Student: A tyrosine in one of the target's loops has several binder side chains gathered around it. What protein is this?

Tutor: It is a ChsH2 C-terminal OB-fold domain-containing protein from Pseudomonadota. Every structure and outcome we discuss is a computed prediction, not a laboratory measurement.

Student: The target sequence is MENAKKSPLGVYNEHLQRGELAYQFSPEAGQPVFYPRVICPYTGSENLEWRISKGLGTVHATTVVHPAQGEPYNVCLVDLDEGFRLMSRVEDMDPMAVKIGQRVRFRAHHPGGDEAPIPVFTALEG

The starting minibinder, our first parent, is SSFLEKLSLEELEKVFEAILEAQRENGMPDDEQALTWVREVRENGSEEEKQEFKRIFIEFLEQFLQ

Modelled complex:
């Protein structure tokens, strides 16, 4: 059986297509690594393990963008409970209502066509 | 304060583009969404919106500058 090696981007996107937010962990540094890479930024080695986030996080910072066309939207930094951060948006709520400390859940958003999915977040009730 | 705080939003955008270019062969995903957002704010944001986005964007960029 032929087995093609996948790049970190390929592995990451494959997980997103399954609705999973993959990240890496550096056992030598004891820290998560995001975005995915071949070479660990802390150690310079290739010793990185793939893990799947539970998808739960907290809005660390937020702002509202008022585009030239279309409706305002929120842009935020989300801290995942596993200890890594990404820039994203909170969907399905009033962008003006998103606050620092808002609990959120990951969702894979599919832009359509052949485009790779992207991570977004929704409010986690409760 | 960090060196990044002295840069304009346009200069910060260029820093991010350079990070993405440098890391592409290391397998890091392009972040087209983040690029779209910084460009929207740079082109169409009020001064207040630019400063608010800049603070968030600096915190975002710091994860790449270790």

So that tyrosine is the target's Tyr35. What happens with asparagine in place of the binder's Met28 and isoleucine in place of its Gln66?

Tutor: Met28 rests on the target's Tyr35 and Arg37, while Gln66 grazes its Tyr42. The variant is predicted to bind much more weakly. Ile66 gains packing, but Asn28 leaves Tyr35, and the binder's Asn26 loses hydrogen bonds to the target's backbone. The shorter side chain may unsettle this loop.

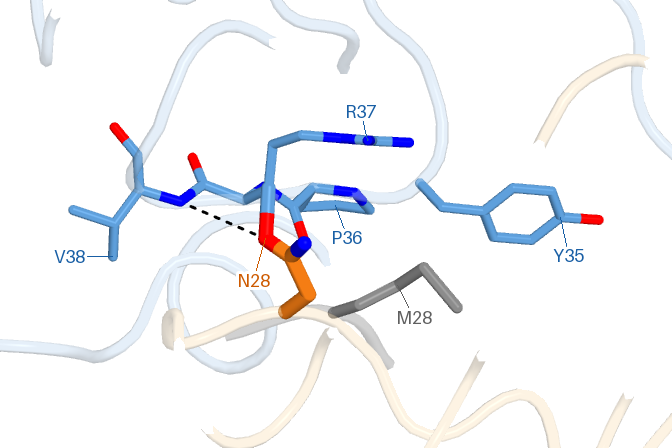
Asparagine in place of Met28 near the target's Tyr35 and Arg37, with the old side chain gray, the new one orange and target residues blue. The close-ups each come from a single predicted structure, whose polar contacts are dashed; the text goes by what most predictions agree on, which may be fewer bonds.

Student: What about asparagine in place of Asp31, leucine in place of Ile56 and isoleucine in place of Phe60?

Tutor: Asp31 hydrogen-bonds to the target's Tyr35, Ile56 covers its Ala61 to Thr63 and Leu77, and Phe60 meets its Tyr35, Leu77 and Met87. Predicted affinity falls sharply. Both new hydrophobic residues still pack, but Asn31 loses steady contact and the binder's Asn26 loses backbone bonds, so the trouble may lie around the loop.

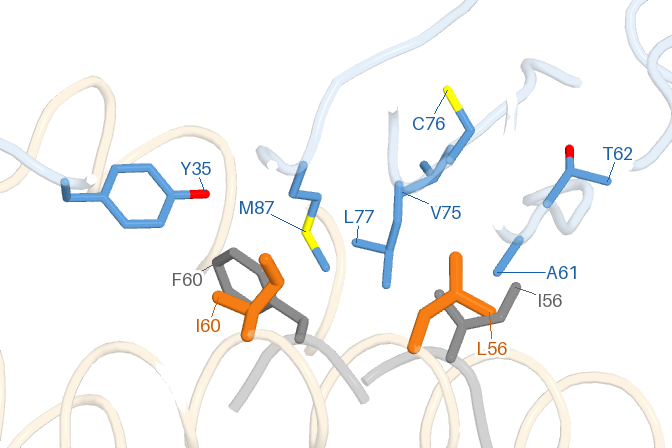
Leucine in place of Ile56 and isoleucine in place of Phe60, with the target's Tyr35, Leu77 and Met87.

Student: And leucine in place of Asp31, phenylalanine in place of Trp37 and tryptophan in place of Phe64?

Tutor: Asp31 and Phe64 touch the target's Tyr35, while Trp37 spans its Tyr73, Val75 and Met87 to Arg89. This is expected to hurt badly. Trp64 keeps its contact, but Leu31 cannot supply the side-chain hydrogen bond, and Phe37 reaches only Tyr73 and Val75. Either loss could matter.

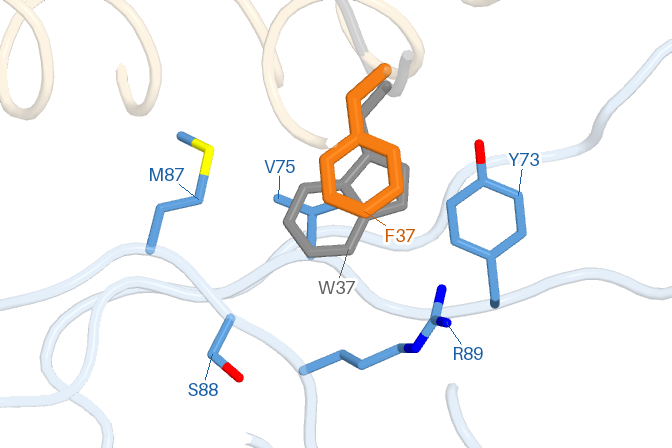
Phenylalanine in place of Trp37, with the target's Tyr73, Val75 and Met87.

Student: How about isoleucine in place of Gln23 and glutamate in place of Phe57?

Tutor: Gln23 brushes the target's Arg37, and Phe57 lies against its Met87. Predicted affinity drops steeply, and no reliable bound arrangement emerges. Putting a charge on a hydrophobic contact is a plausible cause.

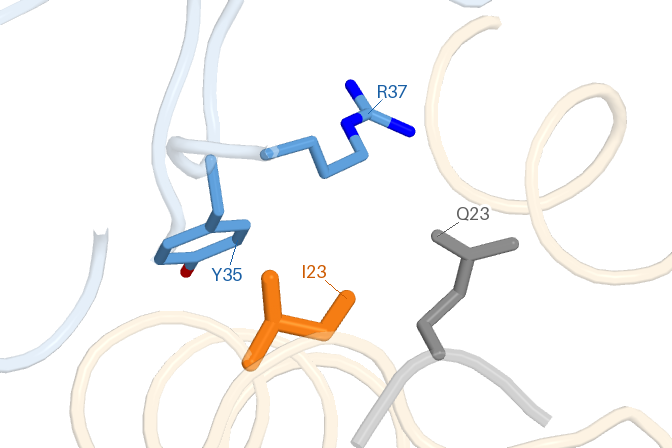
Isoleucine in place of Gln23, overlaid on the parent's pose near the target's Tyr35 and Arg37.

Student: Threonine in place of Asn26, with glutamine in place of Ile56?

Tutor: Asn26 bonds to the target's backbone at Val38 and Ile39, and Ile56 sits against its Leu77 and the neighboring strand. Far weaker binding is predicted. The binder's placement is too uncertain to read contacts, though a polar glutamine probably suits that hydrophobic patch poorly.

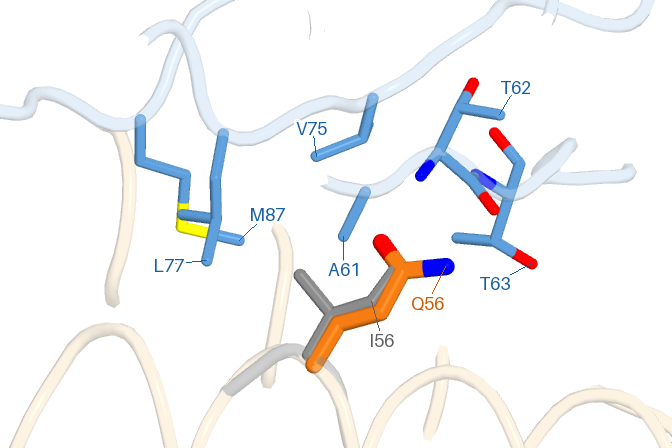
Glutamine in place of Ile56, overlaid on the parent's pose by the target's Ala61, Thr63 and Leu77.

Student: What does tyrosine in place of Asp31 do, alongside glutamine in place of Glu40?

Tutor: Asp31 bonds to the target's Tyr35, while Glu40 touches its Pro67 and bonds to its Ala68 backbone. The pair is expected to hurt considerably. Tyr31 packs without the hydrogen bond, Gln40 switches to the target's Tyr73, and the binder's Asn26 loses bonds again. Polar anchors seem to loosen on both sides of the site.

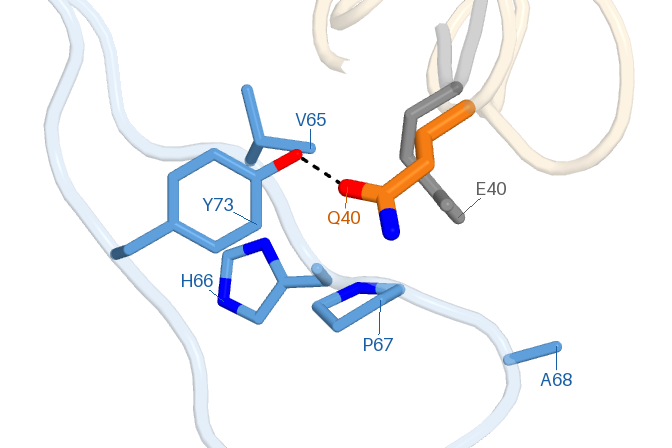
Glutamine in place of Glu40, with the target's Pro67, Ala68 and Tyr73.

Student: Suppose we have tyrosine in place of Glu49 and glutamine in place of Glu59.

Tutor: Glu49 bonds to the target's His66, and Glu59 to its His60, with a salt bridge to its Arg85. The variant is predicted to bind more weakly. Tyr49 finds the His66 backbone and Gln59 keeps His60, but the salt bridge disappears. Losing these negative charges may be the cost.

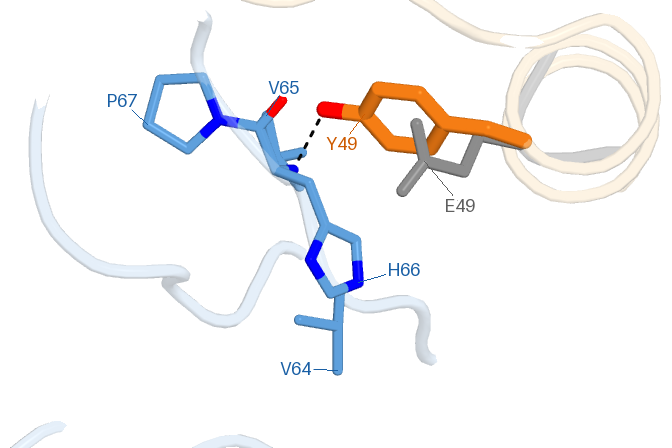
Tyrosine in place of Glu49 beside the target's Val65 and His66.

Student: What of asparagine in place of Asp31, glycine in place of Ala34 and threonine in place of Phe60?

Tutor: Asp31 holds the target's Tyr35, Ala34 skims its Met87, and Phe60 touches both, plus its Leu77. Predicted affinity falls a long way. Asn31 hardly reaches Tyr35, Thr60 loses Leu77, and the binder's Asn26 loses backbone bonds. Threonine probably underfills the space, and glycine may destabilize its helix.

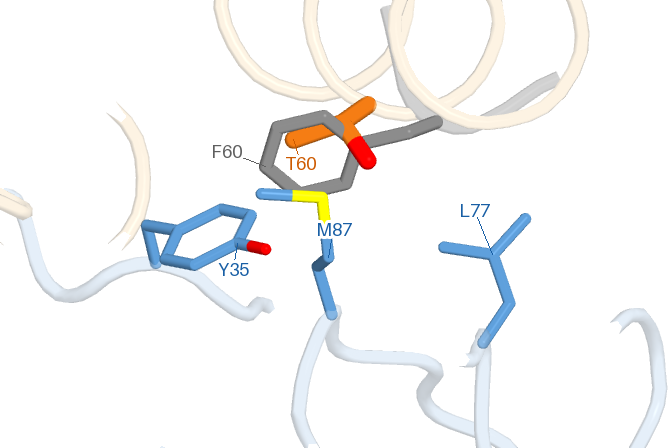
Threonine in place of Phe60, with the target's Tyr35, Leu77 and Met87.

Student: And arginine in place of Gln23, methionine in place of Trp37 and aspartate in place of Glu40?

Tutor: Gln23 is near the target's Arg37, Trp37 covers its Tyr73 and Met87 patch, and Glu40 holds its Pro67 and Ala68. These mutations are expected to hurt. Met37 keeps tryptophan's partners, but Asp40 turns to Tyr73, and Arg23 brings a positive charge close to the target's Arg37, which probably repels it.

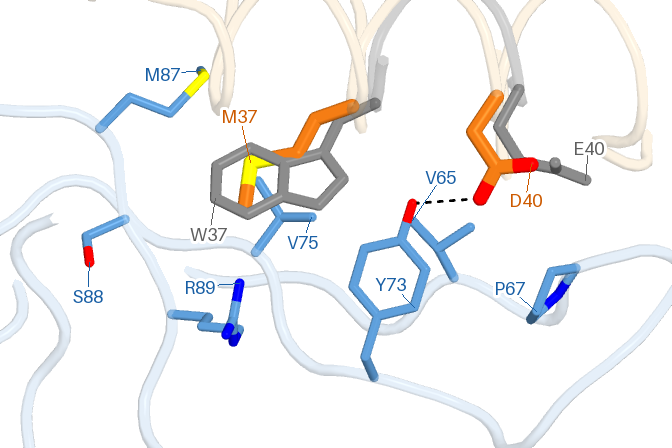
Methionine in place of Trp37 and aspartate in place of Glu40, with the target's Pro67, Tyr73 and Met87.

Student: How does glutamine in place of Asn26 fare with tyrosine in place of Trp37 and leucine in place of Phe53?

Tutor: Asn26 grips the target's backbone, while Trp37 and Phe53 share its Val75 and Met87. The variant is predicted to bind far more weakly. There is no trustworthy pose, so contacts cannot tell us which mutation is responsible.

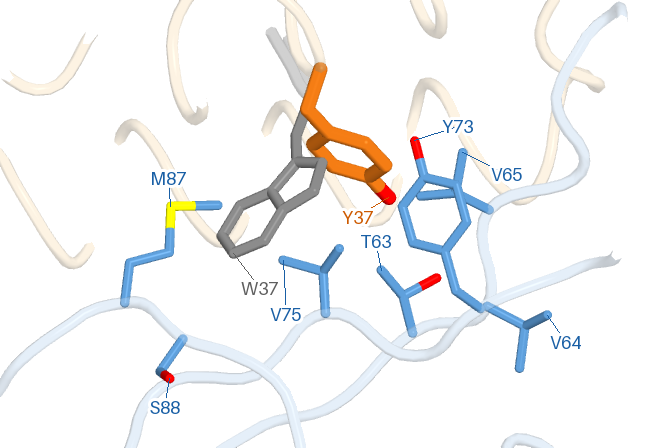
Tyrosine in place of Trp37, overlaid on the parent's pose near the target's Tyr73, Val75 and Met87.

Student: Histidine in place of Asn26, and serine in place of Met28?

Tutor: Between them, the old residues hold the target's Tyr35 and Arg37 to Ile39. Predicted affinity drops heavily. His26 has no lasting contact, Ser28 merely grazes the target's Leu9, and the binder's Pro29 moves toward the target's Ile118. The loop appears to slip out of its seat.

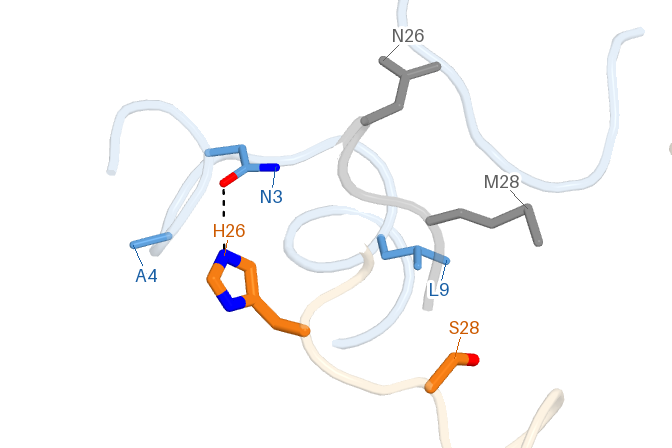
Histidine in place of Asn26 and serine in place of Met28, with the parent overlaid on the new pose near the target's Asn3, Ala4 and Leu9.

Student: What about leucine in place of Ile56 and methionine in place of Gln63?

Tutor: Ile56 covers the target's Ala61 to Thr63 and Leu77, while Gln63 only brushes its Phe34 and Arg85. This variant is predicted to bind more tightly and becomes the parent. Leu56 trades Thr63 for the target's Val75 and Cys76, and Met63 settles against its Tyr35 and Arg85. Fuller hydrophobic packing probably helps, but neither mutation gets sole credit, and Leu56 also appears in an earlier variant with lower predicted affinity.

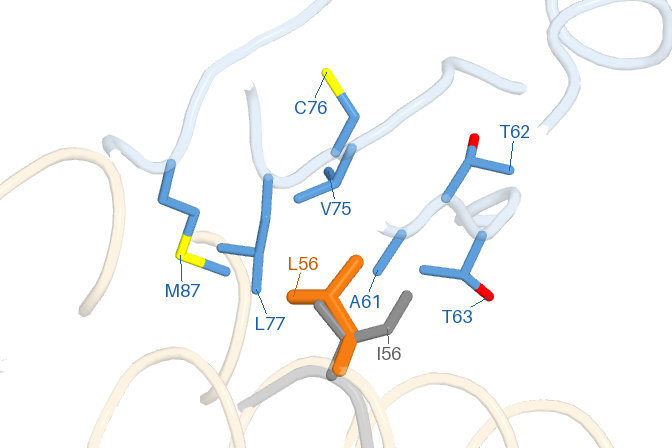
Leucine in place of Ile56, with the target's Ala61, Val75, Cys76 and Leu77.

Student: From there, arginine in place of Glu25, aspartate in place of Met28 and isoleucine in place of Gln33?

Tutor: Glu25 has no steady partner, Met28 lies on the target's Tyr35 and Arg37, and Gln33 skims its Ile118. Much weaker binding is predicted. Ile33 packs on Ile118, but Arg25 finds nothing, Asp28 makes only glancing contact, and the binder's Asn26 loses bonds to the target's Val38. The loop seemingly gives up its hold without gaining another.

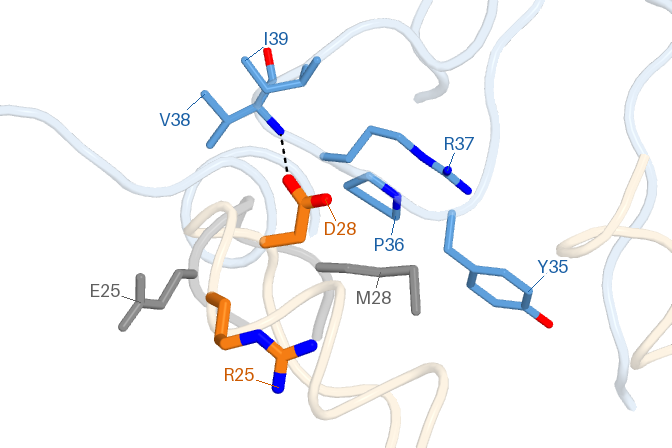
Aspartate in place of Met28 and arginine in place of Glu25, near the target's Tyr35, Arg37 and Val38.

Student: And threonine in place of Asn26, glutamine in place of Glu40 and glycine in place of Glu52?

Tutor: Asn26 and Glu40 bond to the target's backbone, whereas Glu52 hardly touches its Thr63. Predicted affinity falls. Gly52 stays marginal, Thr26 makes only faint contacts, Gln40 shifts to the target's Tyr73, and the binder's Asp31 releases the target's Tyr35. The lost hydrogen bonds are the likely reason.

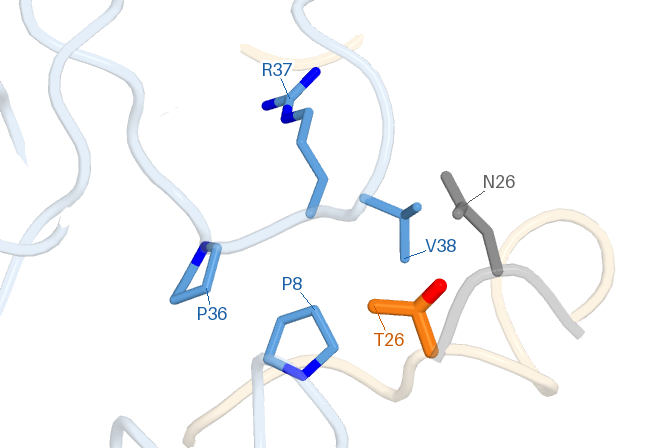
Threonine in place of Asn26, with the parent overlaid on the new pose by the target's Pro36, Arg37 and Val38.

Student: What happens with aspartate in place of Met28, alanine in place of Pro29 and asparagine in place of Glu52?

Tutor: Met28 touches the target's Tyr35 and Arg37, Pro29 its Leu9, Tyr35 and Pro36, and Glu52 just reaches its Thr63. Predicted affinity rises, making this the new parent. Asn52 changes little, and the binder's Asn26 loses its Val38 bonds, but Asp28 now bonds to that target backbone. The binder's Ala29 and Gly27 make backbone bonds with the target's Pro36 and Leu9, respectively.

Unlike proline, alanine has a backbone NH to donate. That may let the loop reseat, and could explain why Asp28 fits here but not beside Pro29, though no variant isolates it.

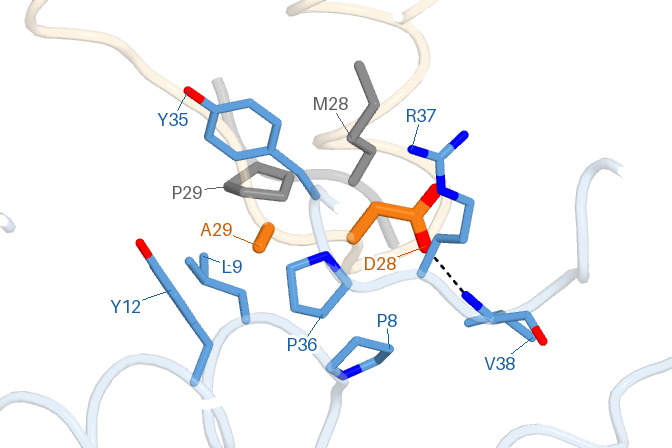
Alanine in place of Pro29 and aspartate in place of Met28, with the target's Leu9, Pro36, Arg37 and Val38.

Student: How about methionine in place of Trp37 and histidine in place of Phe60?

Tutor: Trp37 spans the target's Tyr73, Val75 and Met87 to Arg89, and Phe60 meets its Tyr35, Leu77 and Met87. The variant is predicted to bind more weakly. Met37 misses Ser88 and Arg89 this time. His60 keeps the same partners, but its polar ring probably suits them less well.

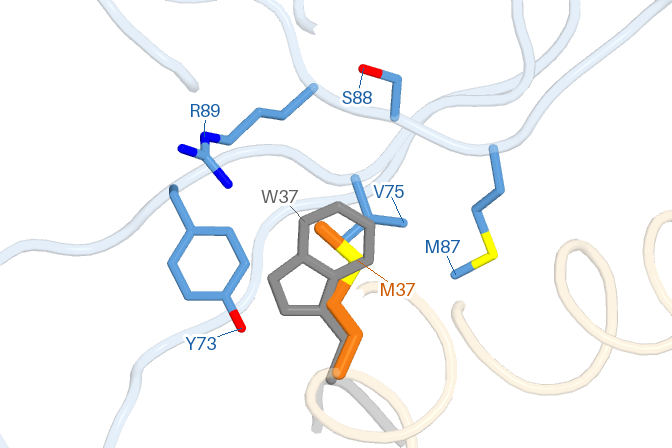
Methionine in place of Trp37, with the target's Tyr73, Val75, Met87 and Arg89.

Student: Glutamine in place of Leu20, methionine in place of Gln23 and isoleucine in place of Gln33?

Tutor: Leu20 has no steady target contact, Gln23 grazes the target's Tyr35, and Gln33 its Ile118. Predicted affinity is about unchanged, so the parent stays. Met23 packs against the target's Arg37 and Ile33 against Ile118, but the binder loses Gly27's backbone bond and Glu59's salt bridge. Gains and losses may cancel.

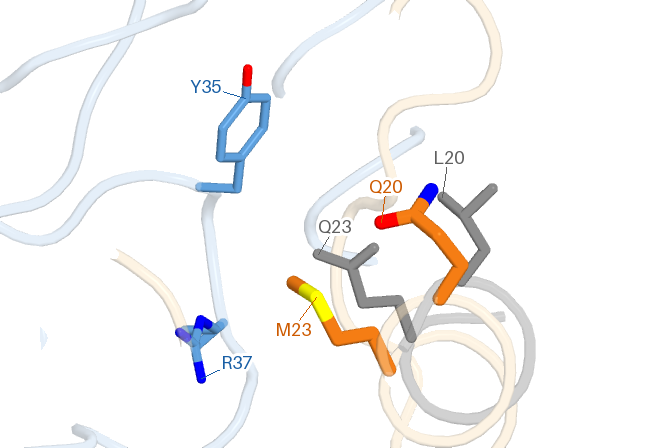
Methionine in place of Gln23 and glutamine in place of Leu20, with the target's Tyr35 and Arg37.

Student: And proline in place of Asp30, with aspartate in place of Glu49?

Tutor: Asp30 brushes the target's Leu9 and Tyr35, and Glu49 bonds to its His66. No real change in binding is predicted, and neither mutation is kept. Pro30 rests on Leu9, while Asp49 holds His66 and adds a bond to its backbone. Either acid seems to serve there.

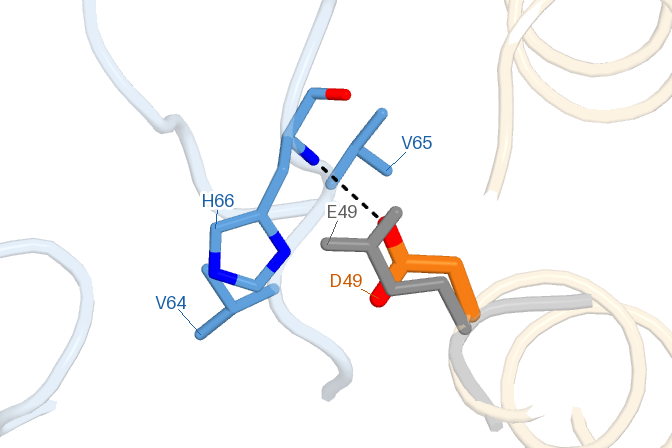
Aspartate in place of Glu49 beside the target's Val65 and His66.

Student: What about valine in place of Gln33, serine in place of Trp37 and proline in place of Met63?

Tutor: Gln33 skims the target's Ile118, Trp37 covers its Tyr73 and Met87 patch, and Met63 lies on its Tyr35 and Arg85. This is expected to hurt severely. Val33 gains packing, but Ser37 keeps only the target's Val75, Pro63 loses contact, and the binder's Gly27 and Asp28 lose their bonds. Serine probably leaves a hollow, and proline may distort the helix.

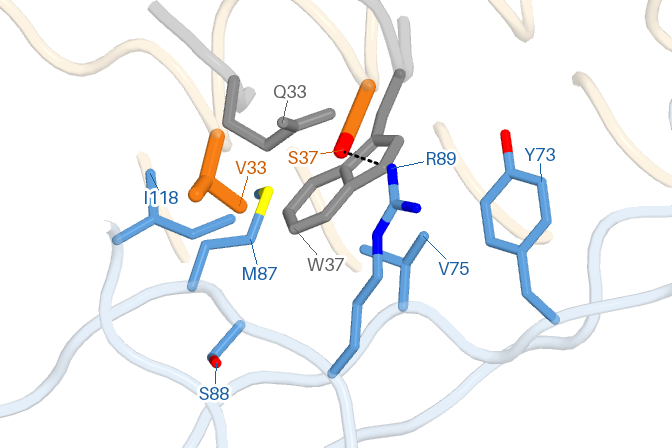
Serine in place of Trp37 and valine in place of Gln33, with the target's Val75, Met87 and Ile118.

Student: Which design comes out best overall?

Tutor: The parent carrying Asp28, Ala29, Asn52, Leu56 and Met63, which has a confidently modelled interface and is predicted to bind more tightly than the start.

Its sequence is SSFLEKLSLEELEKVFEAILEAQRENGDADDEQALTWVREVRENGSEEEKQNFKRLFIEFLEMFLQ

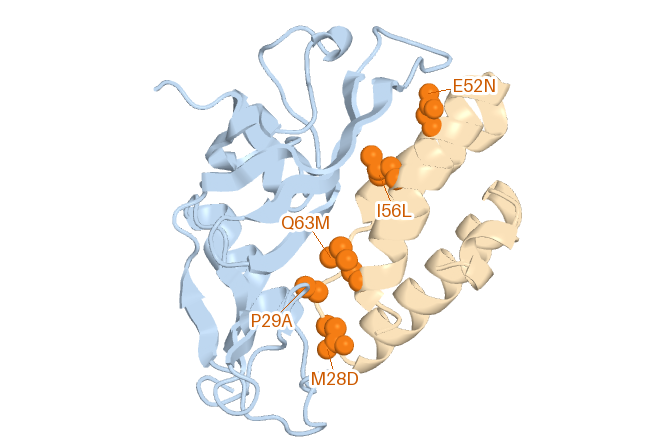
The final complex, with the target pale blue, the binder pale orange and side chains that differ from the start as orange spheres.

Student: So what does this target want from a binder?

Tutor: The predictions favor a broad hydrophobic cover over the target's Tyr35, Val75, Leu77 and Met87. The binder supplies it with Trp37, phenylalanines at 53, 57, 60 and 64, Leu56 and Met63. They also favor a loop that hydrogen-bonds to the target's backbone, as the binder's Gly27, Asp28 and Ala29 do together.

Around the rim, they favor acids on the binder: Asp31 for the target's Tyr35, Glu40 for its Ala68 backbone, either acid at 49 for its His66, and Glu59 for its His60 and Arg85.

Because the mutations come in groups, the cautions are inferences. Avoid small or polar side chains in the hydrophobic cover, positive charge beside the target's Arg37, proline at binder position 63, and loop mutations that remove backbone bonds without replacing them.